Side-chain replacements in a minibinder against Salmonella typhi RbsA

The target is the ABC transporter domain of the ribose import ATP-binding protein RbsA from Salmonella typhi.

Target sequence: LQLKGIDKAFPGVKALSGAALNVYPGRVMALVGENGAGKSTMMKVLTGIYTRDAGSLLWLGKETTFNGPKSSQEAGIGIIHQELNLIPQLTIAENIFLGREFVNRFGKIDWKKMYAEADHLLAKLNLRFKSDKLVGELSIGDQQMVEIAKVLSFESKVIIMDEPTDALTDTETDSLFRVIRELKSQGRGIVYISHRMKEIFEICDDVTVFRDGQFIAEREVATLTEDSLIEMMVGRK

Starting minibinder sequence: QSPMWRRIKRIFQQLFVKALEAVGVDISPRVIEQIADRAMQEVRRRNGPGIVFTPENQPLLREVFVTMRELIVEYRRRQ

This is the structural model for those sequences.
């Protein structure tokens, strides 16, 4: 996935000007910048919520324009929103496969298969939840892990994680990082949006810096310090 | 239909609309509202005419959510 020269304007404001973002297989790209730097606008362009005014989006080496979030998801782009989109009165399995239920030959939901597939997915992610537990009984952090499992059931090639640790304990964050490392080993590309420097230096391989709607730099995290990254975000020494 | 019935129906509709949009399912909020109404009527039929849909009756609300899910699957299969 490569976005190059992306422009996006709204009445009275140019939210992106010549912006760029690359996502590489098996690597975690941090997207950083101060509030208002253009990160959210770029994610909406990437996922097809916004139509870019200029520039190119290359998906698997081919120039592409996504027509809304459904088309980007079908192409293999999953997004884990900061906001939870779960129904608390349904089980983990019921939430994971909402809208994509397994049906038997009579057109009824195949509950046995659905719970078996949910258990398989949870085990693959090294999650110790019973898939028949109600989502409302889970901590917010465990609900975030269910959202991740739901996105992974789509077999996405690129996964966007938008501030995924804000509601997590340290233990839950460690669990998320283990899942991220597993996703990397599968060759999946990850966009990691966070303002927490320690997380960026712990789990991310590369960083893309936005400032005032502009691409500032793409760097390998190993070449940076927190001070040098902050200088790029703010634009001063 | 009581004011409580309408309020509970709106909660079911809103939760399903939000969750289904997040996974890219394209069903209009009006259709989901109709499905919520049908699900609540079906649950009332199964449990007897004297039941009351309240936020405190969580097992009954869960039965409605599960029934709505089944009706959404049926609706989508016939499209």
């Amino acid at each position: 996935l490569q976005l190059k020269g992306i422009d996006k304007a709204f009445p009275g404001v140019k939210a992106l000007s010549g912006a760029a973002l690359n996502v590489y297989p098996g690597r975690v790209m941090a997207l950083v910048g101060e509030n208002g730097a253009g990160k959210s606008t770029m994610m909406k362009v990437l996922t097809g919520i916004y139509t870019r005014d200029a520039g190119s989006l290359l998906w698997l080496g081919k120039e592409t324009t996504f027509n809304g979030p459904k088309s980007s998801q079908e192409a293999g782009i999953g997004i884990i929103h900061q906001e939870l989109n779960l129904i608390p009165q349904l089980t983990i399995a019921e939430n994971i496969f909402l809208g994509r239920e397994f049906v038997n030959r009579f057109g009824k939901i195949d509950w046995k298969k659905m719970y078996a597939e949910a258990d398989h997915l949870l085990a693959k992610l090294n999650l110790r939840f019973k898939s028949d537990k109600l989502v409302g009984e889970l901590s917010i952090g465990d609900q975030q892990m269910v959202e991740i499992a739901k996105v992974l059931s789509f077999e996405s090639k690129v996964i966007i994680m938008d501030e995924p640790t804000d509601a997590l304990t340290d233990t839950e964050t460690d669990s998320l990082f283990r899942v991220i490392r597993e996703l990397k080993s599968q060759g999946r590309g990850i966009v990691y949006i966070s303002h927490r420097m320690k997380e960026i230096f712990e789990i991310c391989d590369d960083v893309t810096v936005f400032r005032d709607g502009q691409f500032i730099a793409e760097r390998e995290v190993a070449t940076l310090t927190e001070d040098s990254l902050i200088e790029m975000m703010v634009g001063r020494k | 239909q009581s004011p409580m019935w309408r309020r509970i129906k709106r909660i079911f509709q809103q939760l399903f609309v939000k969750a289904l949009e997040a996974v890219g399912v394209d069903i209009s909020p009006r259709v989901i509202e109709q499905i919520a109404d049908r699900a609540m009527q079906e649950v009332r039929r199964r449990n007897g005419p004297g039941i009351v849909f309240t936020p405190e009756n969580q097992p009954l609300l869960r039965e409605v959510f599960v029934t709505m899910r089944e009706l959404i699957v049926e609706y989508r299969r016939r499209q």

All structures and binding effects described here are predicted by computation, and none has been measured.

Step 1 is p.Gly24Asn, in a binder loop where the glycine only grazes target Lys70. Predicted binding is improved, and this variant becomes the best design so far. Asn24 lies against target Pro69, Lys70 and Gln73, and hydrogen bonds to Gln73 and to the backbone of Pro69. The gain probably comes from a short polar side chain reaching partners on a target helix that glycine cannot reach.

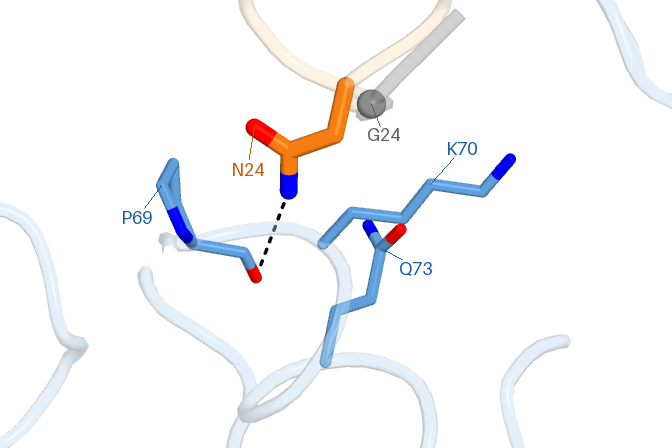
The p.Gly24Asn replacement, with the old residue in gray, the new side chain in orange and target Pro69, Lys70 and Gln73 in blue. These views use one predicted model apiece and draw its polar contacts as dashes; some don't hold up in repeat predictions, and the text doesn't count them.

Step 2 makes p.Val73Ser in binder helix 3, where the valine rests on target loop residues Glu101 and Ile109. The variant is a poorer predicted binder, so Val73 stays. Serine only brushes target Glu101, Val103 and Ile109, although binder Glu70 now meets Ile109. A smaller, polar side chain seems to cover this patch less well.

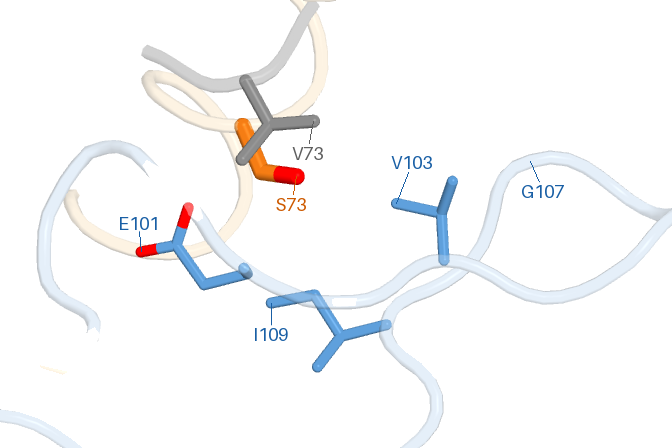
The p.Val73Ser replacement beside target Glu101, Val103, Gly107 and Ile109.

Step 3, p.Asn24Ile, replaces the binder loop asparagine that touches target Lys70 and hydrogen bonds to Pro69 and Gln73. Predicted affinity decreases sharply, and Asn24 is kept. The binder cannot be placed reliably on the target, so there are no new contacts to interpret. Glycine also lacked those hydrogen bonds, which suggests that the branched, nonpolar bulk of isoleucine carries a cost of its own.

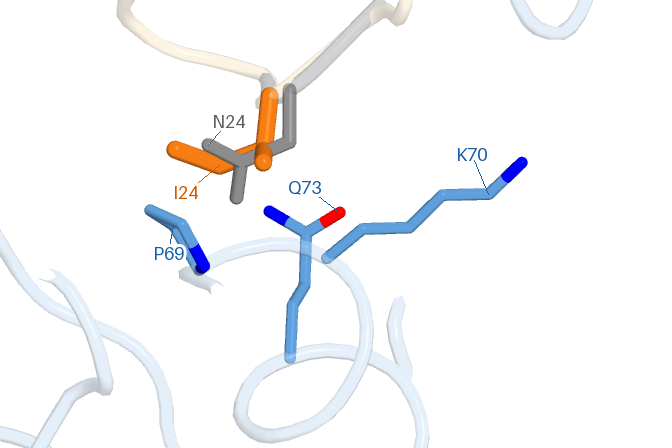
The p.Asn24Ile replacement with target Pro69, Lys70 and Gln73.

Step 4 introduces p.Leu15Gln in binder helix 1, where the leucine makes only marginal contact with target Ile87 and Gln89. The replacement is predicted to be beneficial and is carried forward. Gln15 itself merely skims target Ile87, Pro88 and Gln89. Elsewhere, binder Gln58 gains a hydrogen bond to target Gln89, and binder Val66 loses contact with target Trp111. The benefit may be indirect, or a polar residue may better suit the rim of the interface.

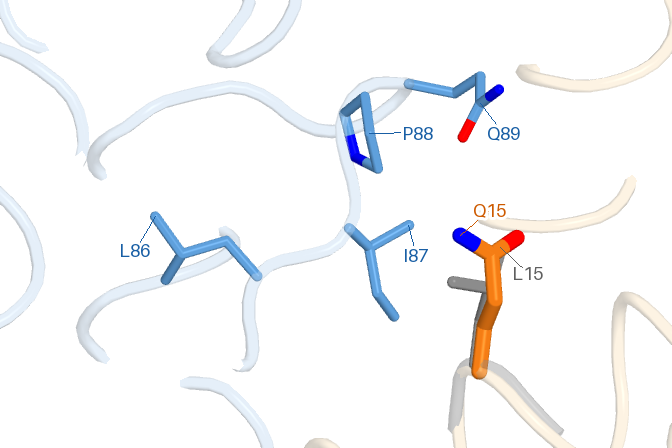
The p.Leu15Gln replacement next to target Leu86, Ile87, Pro88 and Gln89.

Step 5 is p.Lys18Arg in binder helix 1. The lysine forms a salt bridge with target Glu83, lies along Asn85 and hydrogen bonds to the Leu84 backbone. Predicted binding is essentially unchanged, and the best design so far retains Lys18. Arginine keeps the backbone bond and hydrogen bonds to target Asn85, but gives up the salt bridge. The gain and loss appear to cancel.

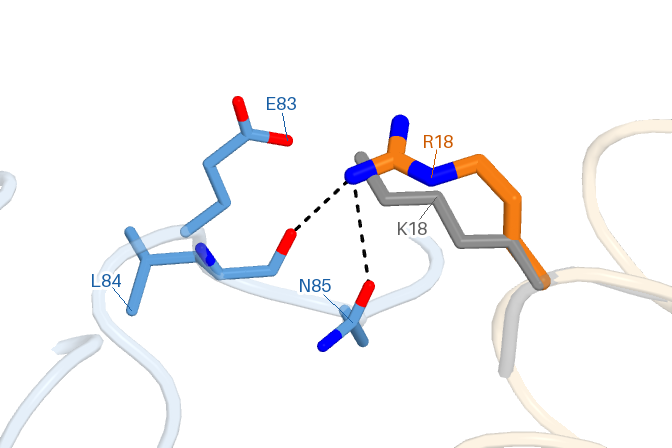
The p.Lys18Arg replacement with target Glu83, Leu84 and Asn85.

Step 6 tests p.Arg76Glu near the end of binder helix 3, where the arginine hydrogen bonds to the backbone of target Gly99. Predicted binding is reduced, and Arg76 remains. Glutamate hardly reaches Gly99, while the backbone of binder Val23 picks up a hydrogen bond to target Gln73. The likely difficulty is that a carboxylate cannot donate a hydrogen bond to a backbone carbonyl as arginine does.

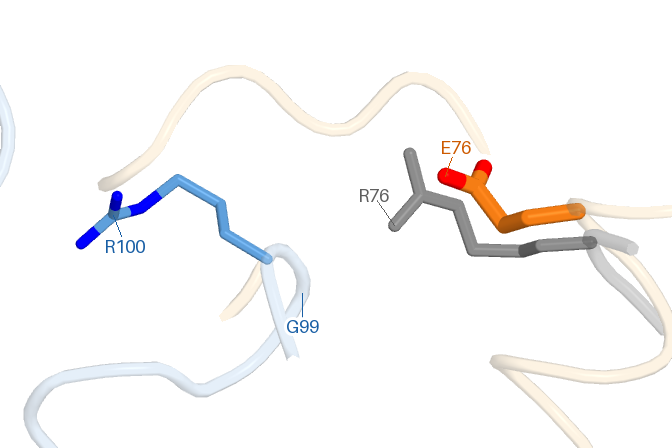
The p.Arg76Glu replacement near target Gly99 and Arg100.

Step 7 makes p.Leu20Val in binder helix 1, where the leucine sits against target Leu98. This is predicted to be strongly deleterious and is not kept. Valine retains only faint contact with Leu98, and binder Lys18 loses its hold on target Asn85 and the Leu84 backbone. Although still hydrophobic, valine is probably too short for this contact, and it is also less favorable in a helix.

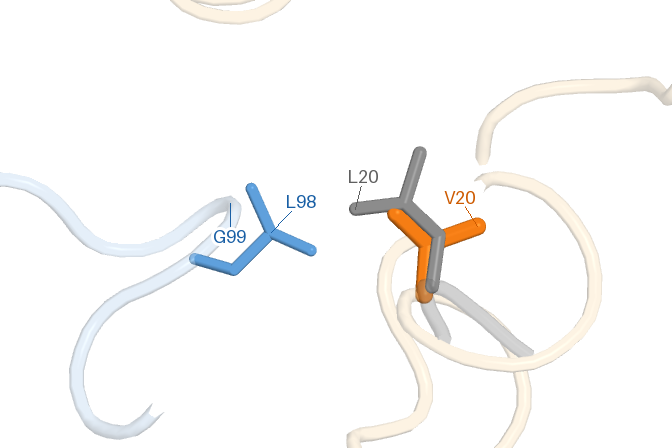
The p.Leu20Val replacement beside target Leu98 and Gly99.

Step 8, p.Ala22Leu, changes an alanine of binder helix 1 that touches target Asn85. The result is a much poorer predicted binder, so Ala22 stays. Leucine still meets Asn85, while binder Lys18 trades its hydrogen bond to target Leu84 for one to Asn85, and binder Arg69 reaches target Ile109. However, binder Ala19 and Leu20 come away from target Ile87 and Leu98, respectively. The larger side chain may prop the helix off its hydrophobic partners.

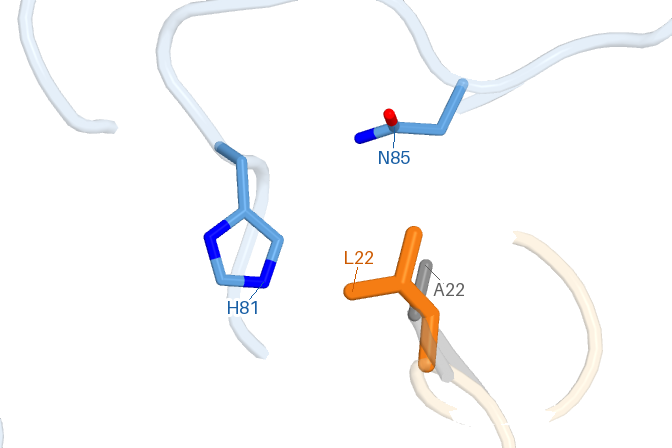
The p.Ala22Leu replacement with target His81 and Asn85.

Step 9 is p.Leu20Asp, at the binder helix 1 position that contacts target Leu98. Predicted binding is greatly reduced, and Leu20 is retained. No dependable model of the complex emerges, so any explanation rests on general chemistry. Aspartate is short and charged, and burying it against a leucine would probably strip away its water without offering a polar partner.

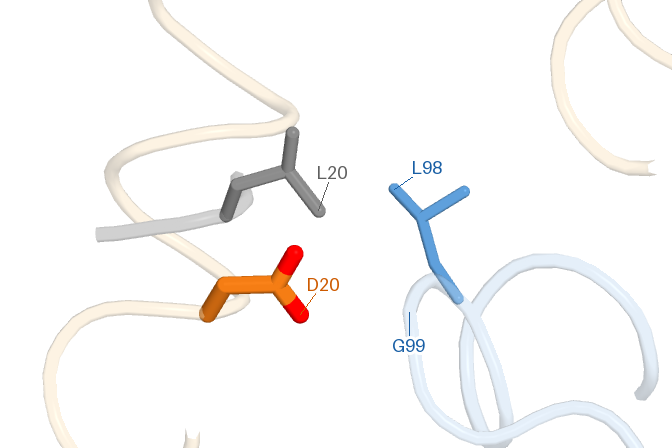
The p.Leu20Asp replacement beside target Leu98 and Gly99.

Step 10 introduces p.Arg62Tyr in binder helix 3. The arginine forms a salt bridge with target Glu94, hydrogen bonds to the Gln89 backbone and leans on Gln89 and Leu134. Predicted affinity decreases steeply, so Arg62 stays. Tyrosine manages only a glancing contact with Gln89. Binder Gln58 also loses its hydrogen bond to that residue, though binder Arg69 gains contact with target Ile109. A rigid, neutral ring apparently cannot reproduce the flexible reach and charge of arginine.

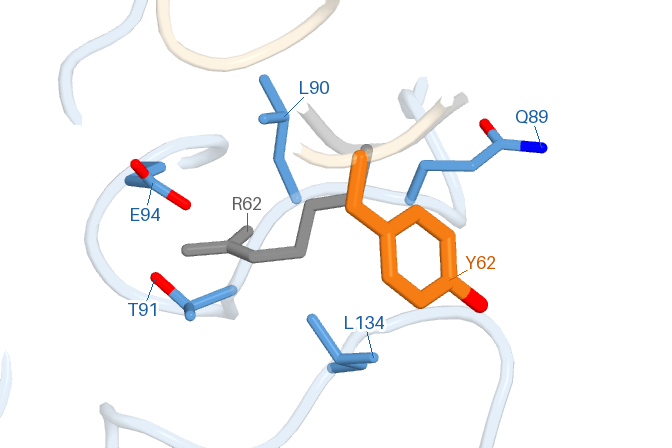
The p.Arg62Tyr replacement among target Gln89, Leu90, Thr91, Glu94 and Leu134.

Step 11 tests p.Ala19Ile in binder helix 1, where the alanine rests on target Ile87. The replacement is predicted to be highly deleterious and is dropped. Isoleucine touches more of the target, spanning Asn85, Leu86, Ile87 and Leu98. Yet binder Lys18 loses its bond to the target Leu84 backbone, and binder Ala22 and Asn24 no longer fit closely against target Asn85 and Pro69, respectively. The added bulk seems to make local contacts by displacing its neighbors.

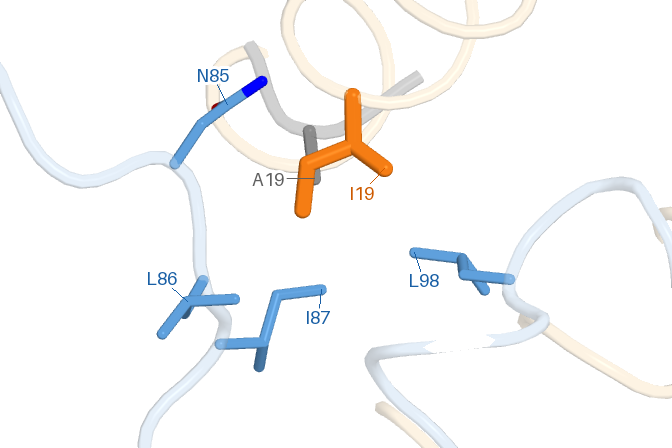
The p.Ala19Ile replacement with target Asn85, Leu86, Ile87 and Leu98.

Step 12 applies p.Asn24Ile to the best design so far, which now includes Gln15. The binder loop asparagine contacts target Pro69 and Lys70, with hydrogen bonds to the Pro69 backbone and Gln73. Predicted binding is again severely reduced, and Asn24 stays. As in step 3, the binder's placement is too uncertain to interpret, suggesting that isoleucine is a poor fit whether position 15 holds leucine or glutamine.

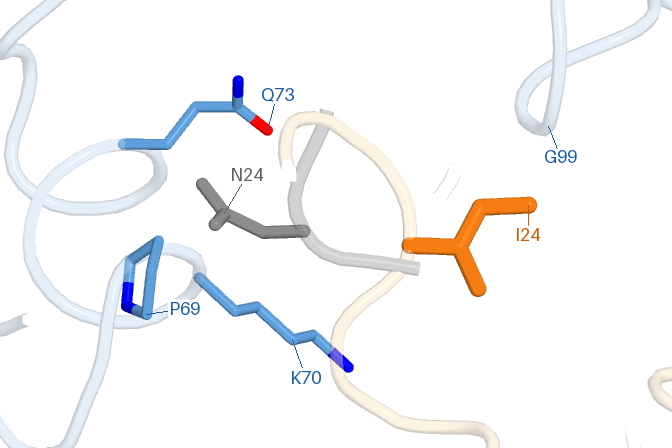
The p.Asn24Ile replacement with target Pro69, Lys70, Gln73 and Gly99.

Step 13 makes p.Phe65Ala in binder helix 3, where the ring lies across target Ile87, Gln89 and Leu90. Predicted affinity increases greatly, and the variant becomes the best design so far. Ala65 keeps only the Leu90 contact, while binder Leu61 settles against target Gln89 and binder Arg76 against target Gly99. Binder Lys18 lets go of target Leu84 and Asn85, and binder Arg69 fits less closely against target Glu94. These contacts alone do not explain so large a gain. Possibly the ring crowds the target loop, and removing it lets helix 3 seat better.

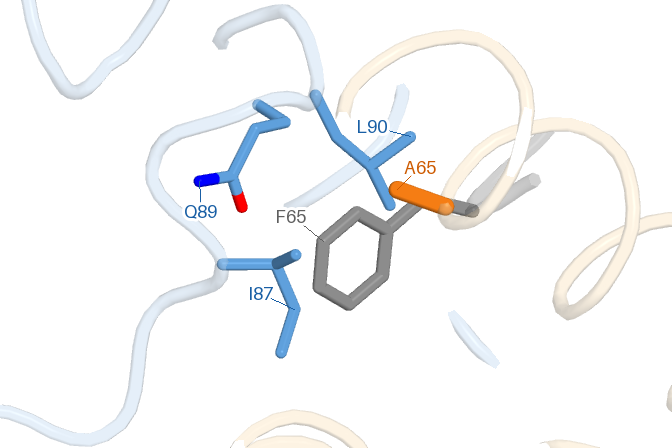
The p.Phe65Ala replacement next to target Ile87, Gln89 and Leu90.

Step 14 is p.Asn24Asp, at the binder loop residue that touches target Lys70 and hydrogen bonds to Pro69 and Gln73. The variant is a poorer predicted binder and is set aside. Aspartate still lies against Pro69 and Lys70 but makes neither hydrogen bond. Binder Val73 gains contact with target Val103, and binder Arg76 sits less snugly on target Gly99. Since aspartate has nearly the shape of asparagine, the missing amide donor or the added charge is the likely cause.

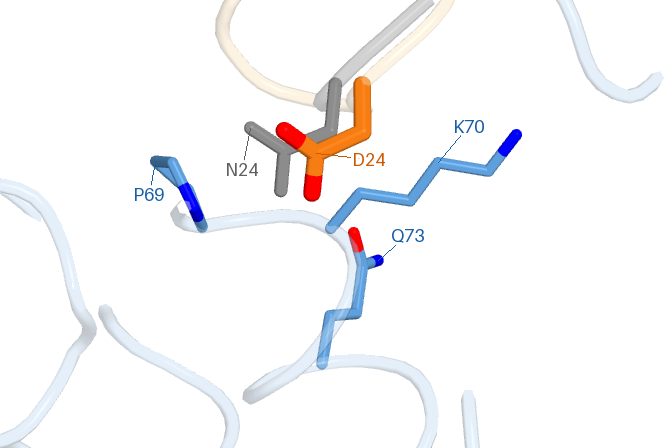
The p.Asn24Asp replacement with target Pro69, Lys70 and Gln73.

Step 15, p.Arg62His, replaces the arginine of binder helix 3 that pairs with target Glu94, bonds to the Gln89 backbone and touches Leu134. Predicted binding is reduced, so Arg62 is kept. Histidine contacts target Leu90, Glu94 and Leu134 and hydrogen bonds to Glu94, but lacks the salt bridge and the backbone bond. Binder Lys18 and Ala65 gain contacts, whereas binder Phe16 leaves target Leu98, and binder Arg69 loses both its salt bridge with target Glu94 and its contact with Trp111. Shorter and mostly neutral, histidine seems only a partial substitute.

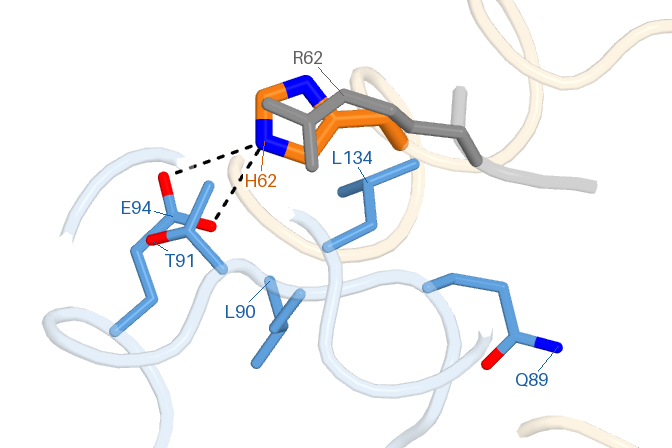
The p.Arg62His replacement among target Gln89, Leu90, Thr91, Glu94 and Leu134.

Step 16 tests p.Leu20Gly, where the leucine of binder helix 1 meets target Leu98. This gives a far poorer predicted binder, and Leu20 stays. Glycine scarcely reaches Leu98, although binder Arg69 regains close contact with target Glu94. Together with valine and aspartate, this points to a need for a long, nonpolar side chain that favors a helix.

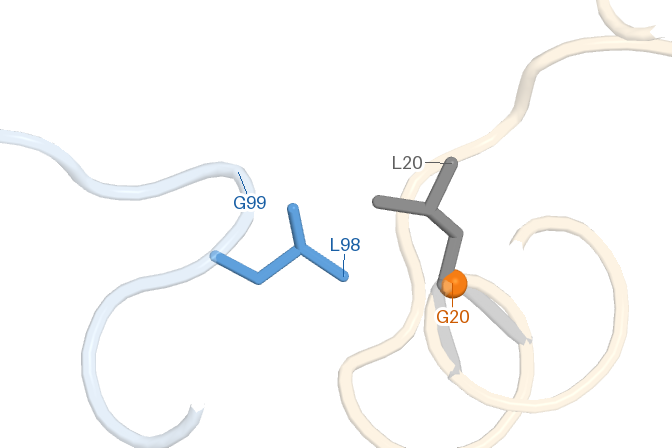
The p.Leu20Gly replacement beside target Leu98 and Gly99.

Step 17 introduces p.Phe16Ser in binder helix 1, where the ring spans target Ile87 and Leu98. The replacement is predicted to be deleterious and is not carried forward. Serine has only a light contact with Ile87. Binder Ala65 reaches target Gln89, and binder Arg76 gains contact with target Arg100 and a salt bridge with Glu101. These additions apparently do not make up for uncovering the hydrophobic patch.

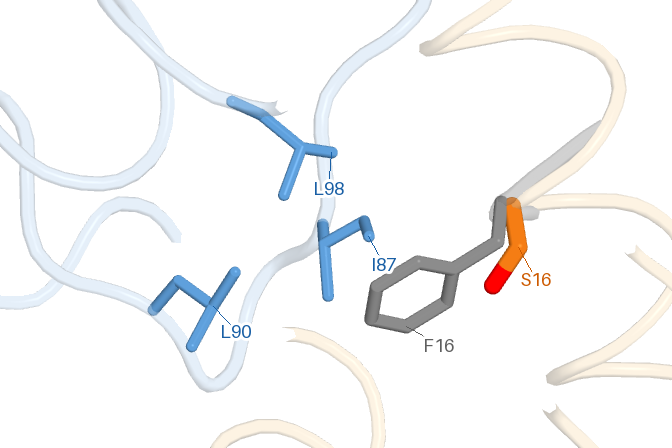
The p.Phe16Ser replacement with target Ile87, Leu90 and Leu98.

Step 18 makes p.Val66Ile in binder helix 3, where the valine just brushes target Leu90 and Glu94. It is predicted to be roughly neutral, and Val66 remains. Isoleucine only grazes Leu90, so the position is probably too peripheral for an extra carbon to matter.

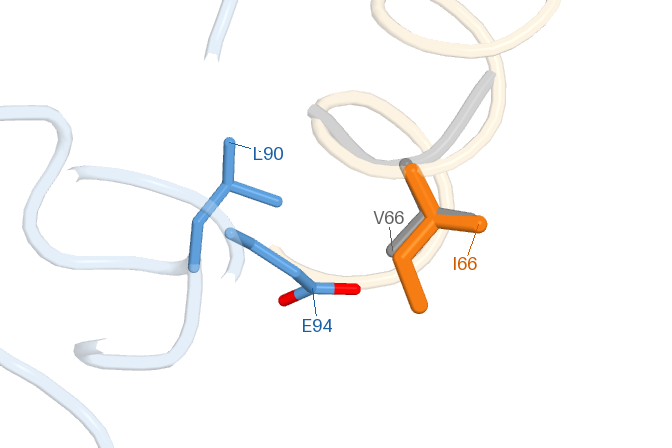
The p.Val66Ile replacement near target Leu90 and Glu94.

The best design overall is the variant from step 13, which combines p.Leu15Gln, p.Gly24Asn and p.Phe65Ala. It is a far better predicted binder than the starting design, and its interface is modelled with confidence.

Final minibinder sequence: QSPMWRRIKRIFQQQFVKALEAVNVDISPRVIEQIADRAMQEVRRRNGPGIVFTPENQPLLREVAVTMRELIVEYRRRQ

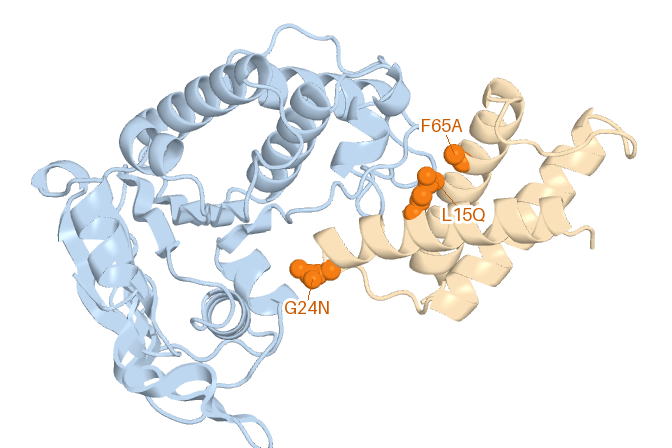
The whole final complex, with the target in pale blue, the binder in pale orange and the side chains that differ from the start as orange spheres.

The predictions favor a binder that covers target Ile87 and Leu98 with large hydrophobic side chains, here Phe16 and Leu20, and keeps a nonpolar residue such as valine at binder position 73. They favor alanine at binder positions 19, 22 and 65, which face the target loop from Asn85 to Leu90. At each of these, the larger residue examined gives much weaker predicted binding, even where it touches more of the target.

Around this core, the predictions favor hydrogen bond donors that reach the target backbone: binder Asn24 for target Pro69 and the nearby Gln73, binder Arg62 for target Gln89 with a salt bridge to Glu94, and binder Arg76 for target Gly99. Glutamine is preferred to leucine at binder position 15, while positions 18 and 66 tolerate the conservative replacements tried. The binder changes to avoid are bulk at positions 19, 22 and 65, smaller or polar side chains at 16, 20 and 73, isoleucine or aspartate at 24, and loss of arginine at 62 or 76.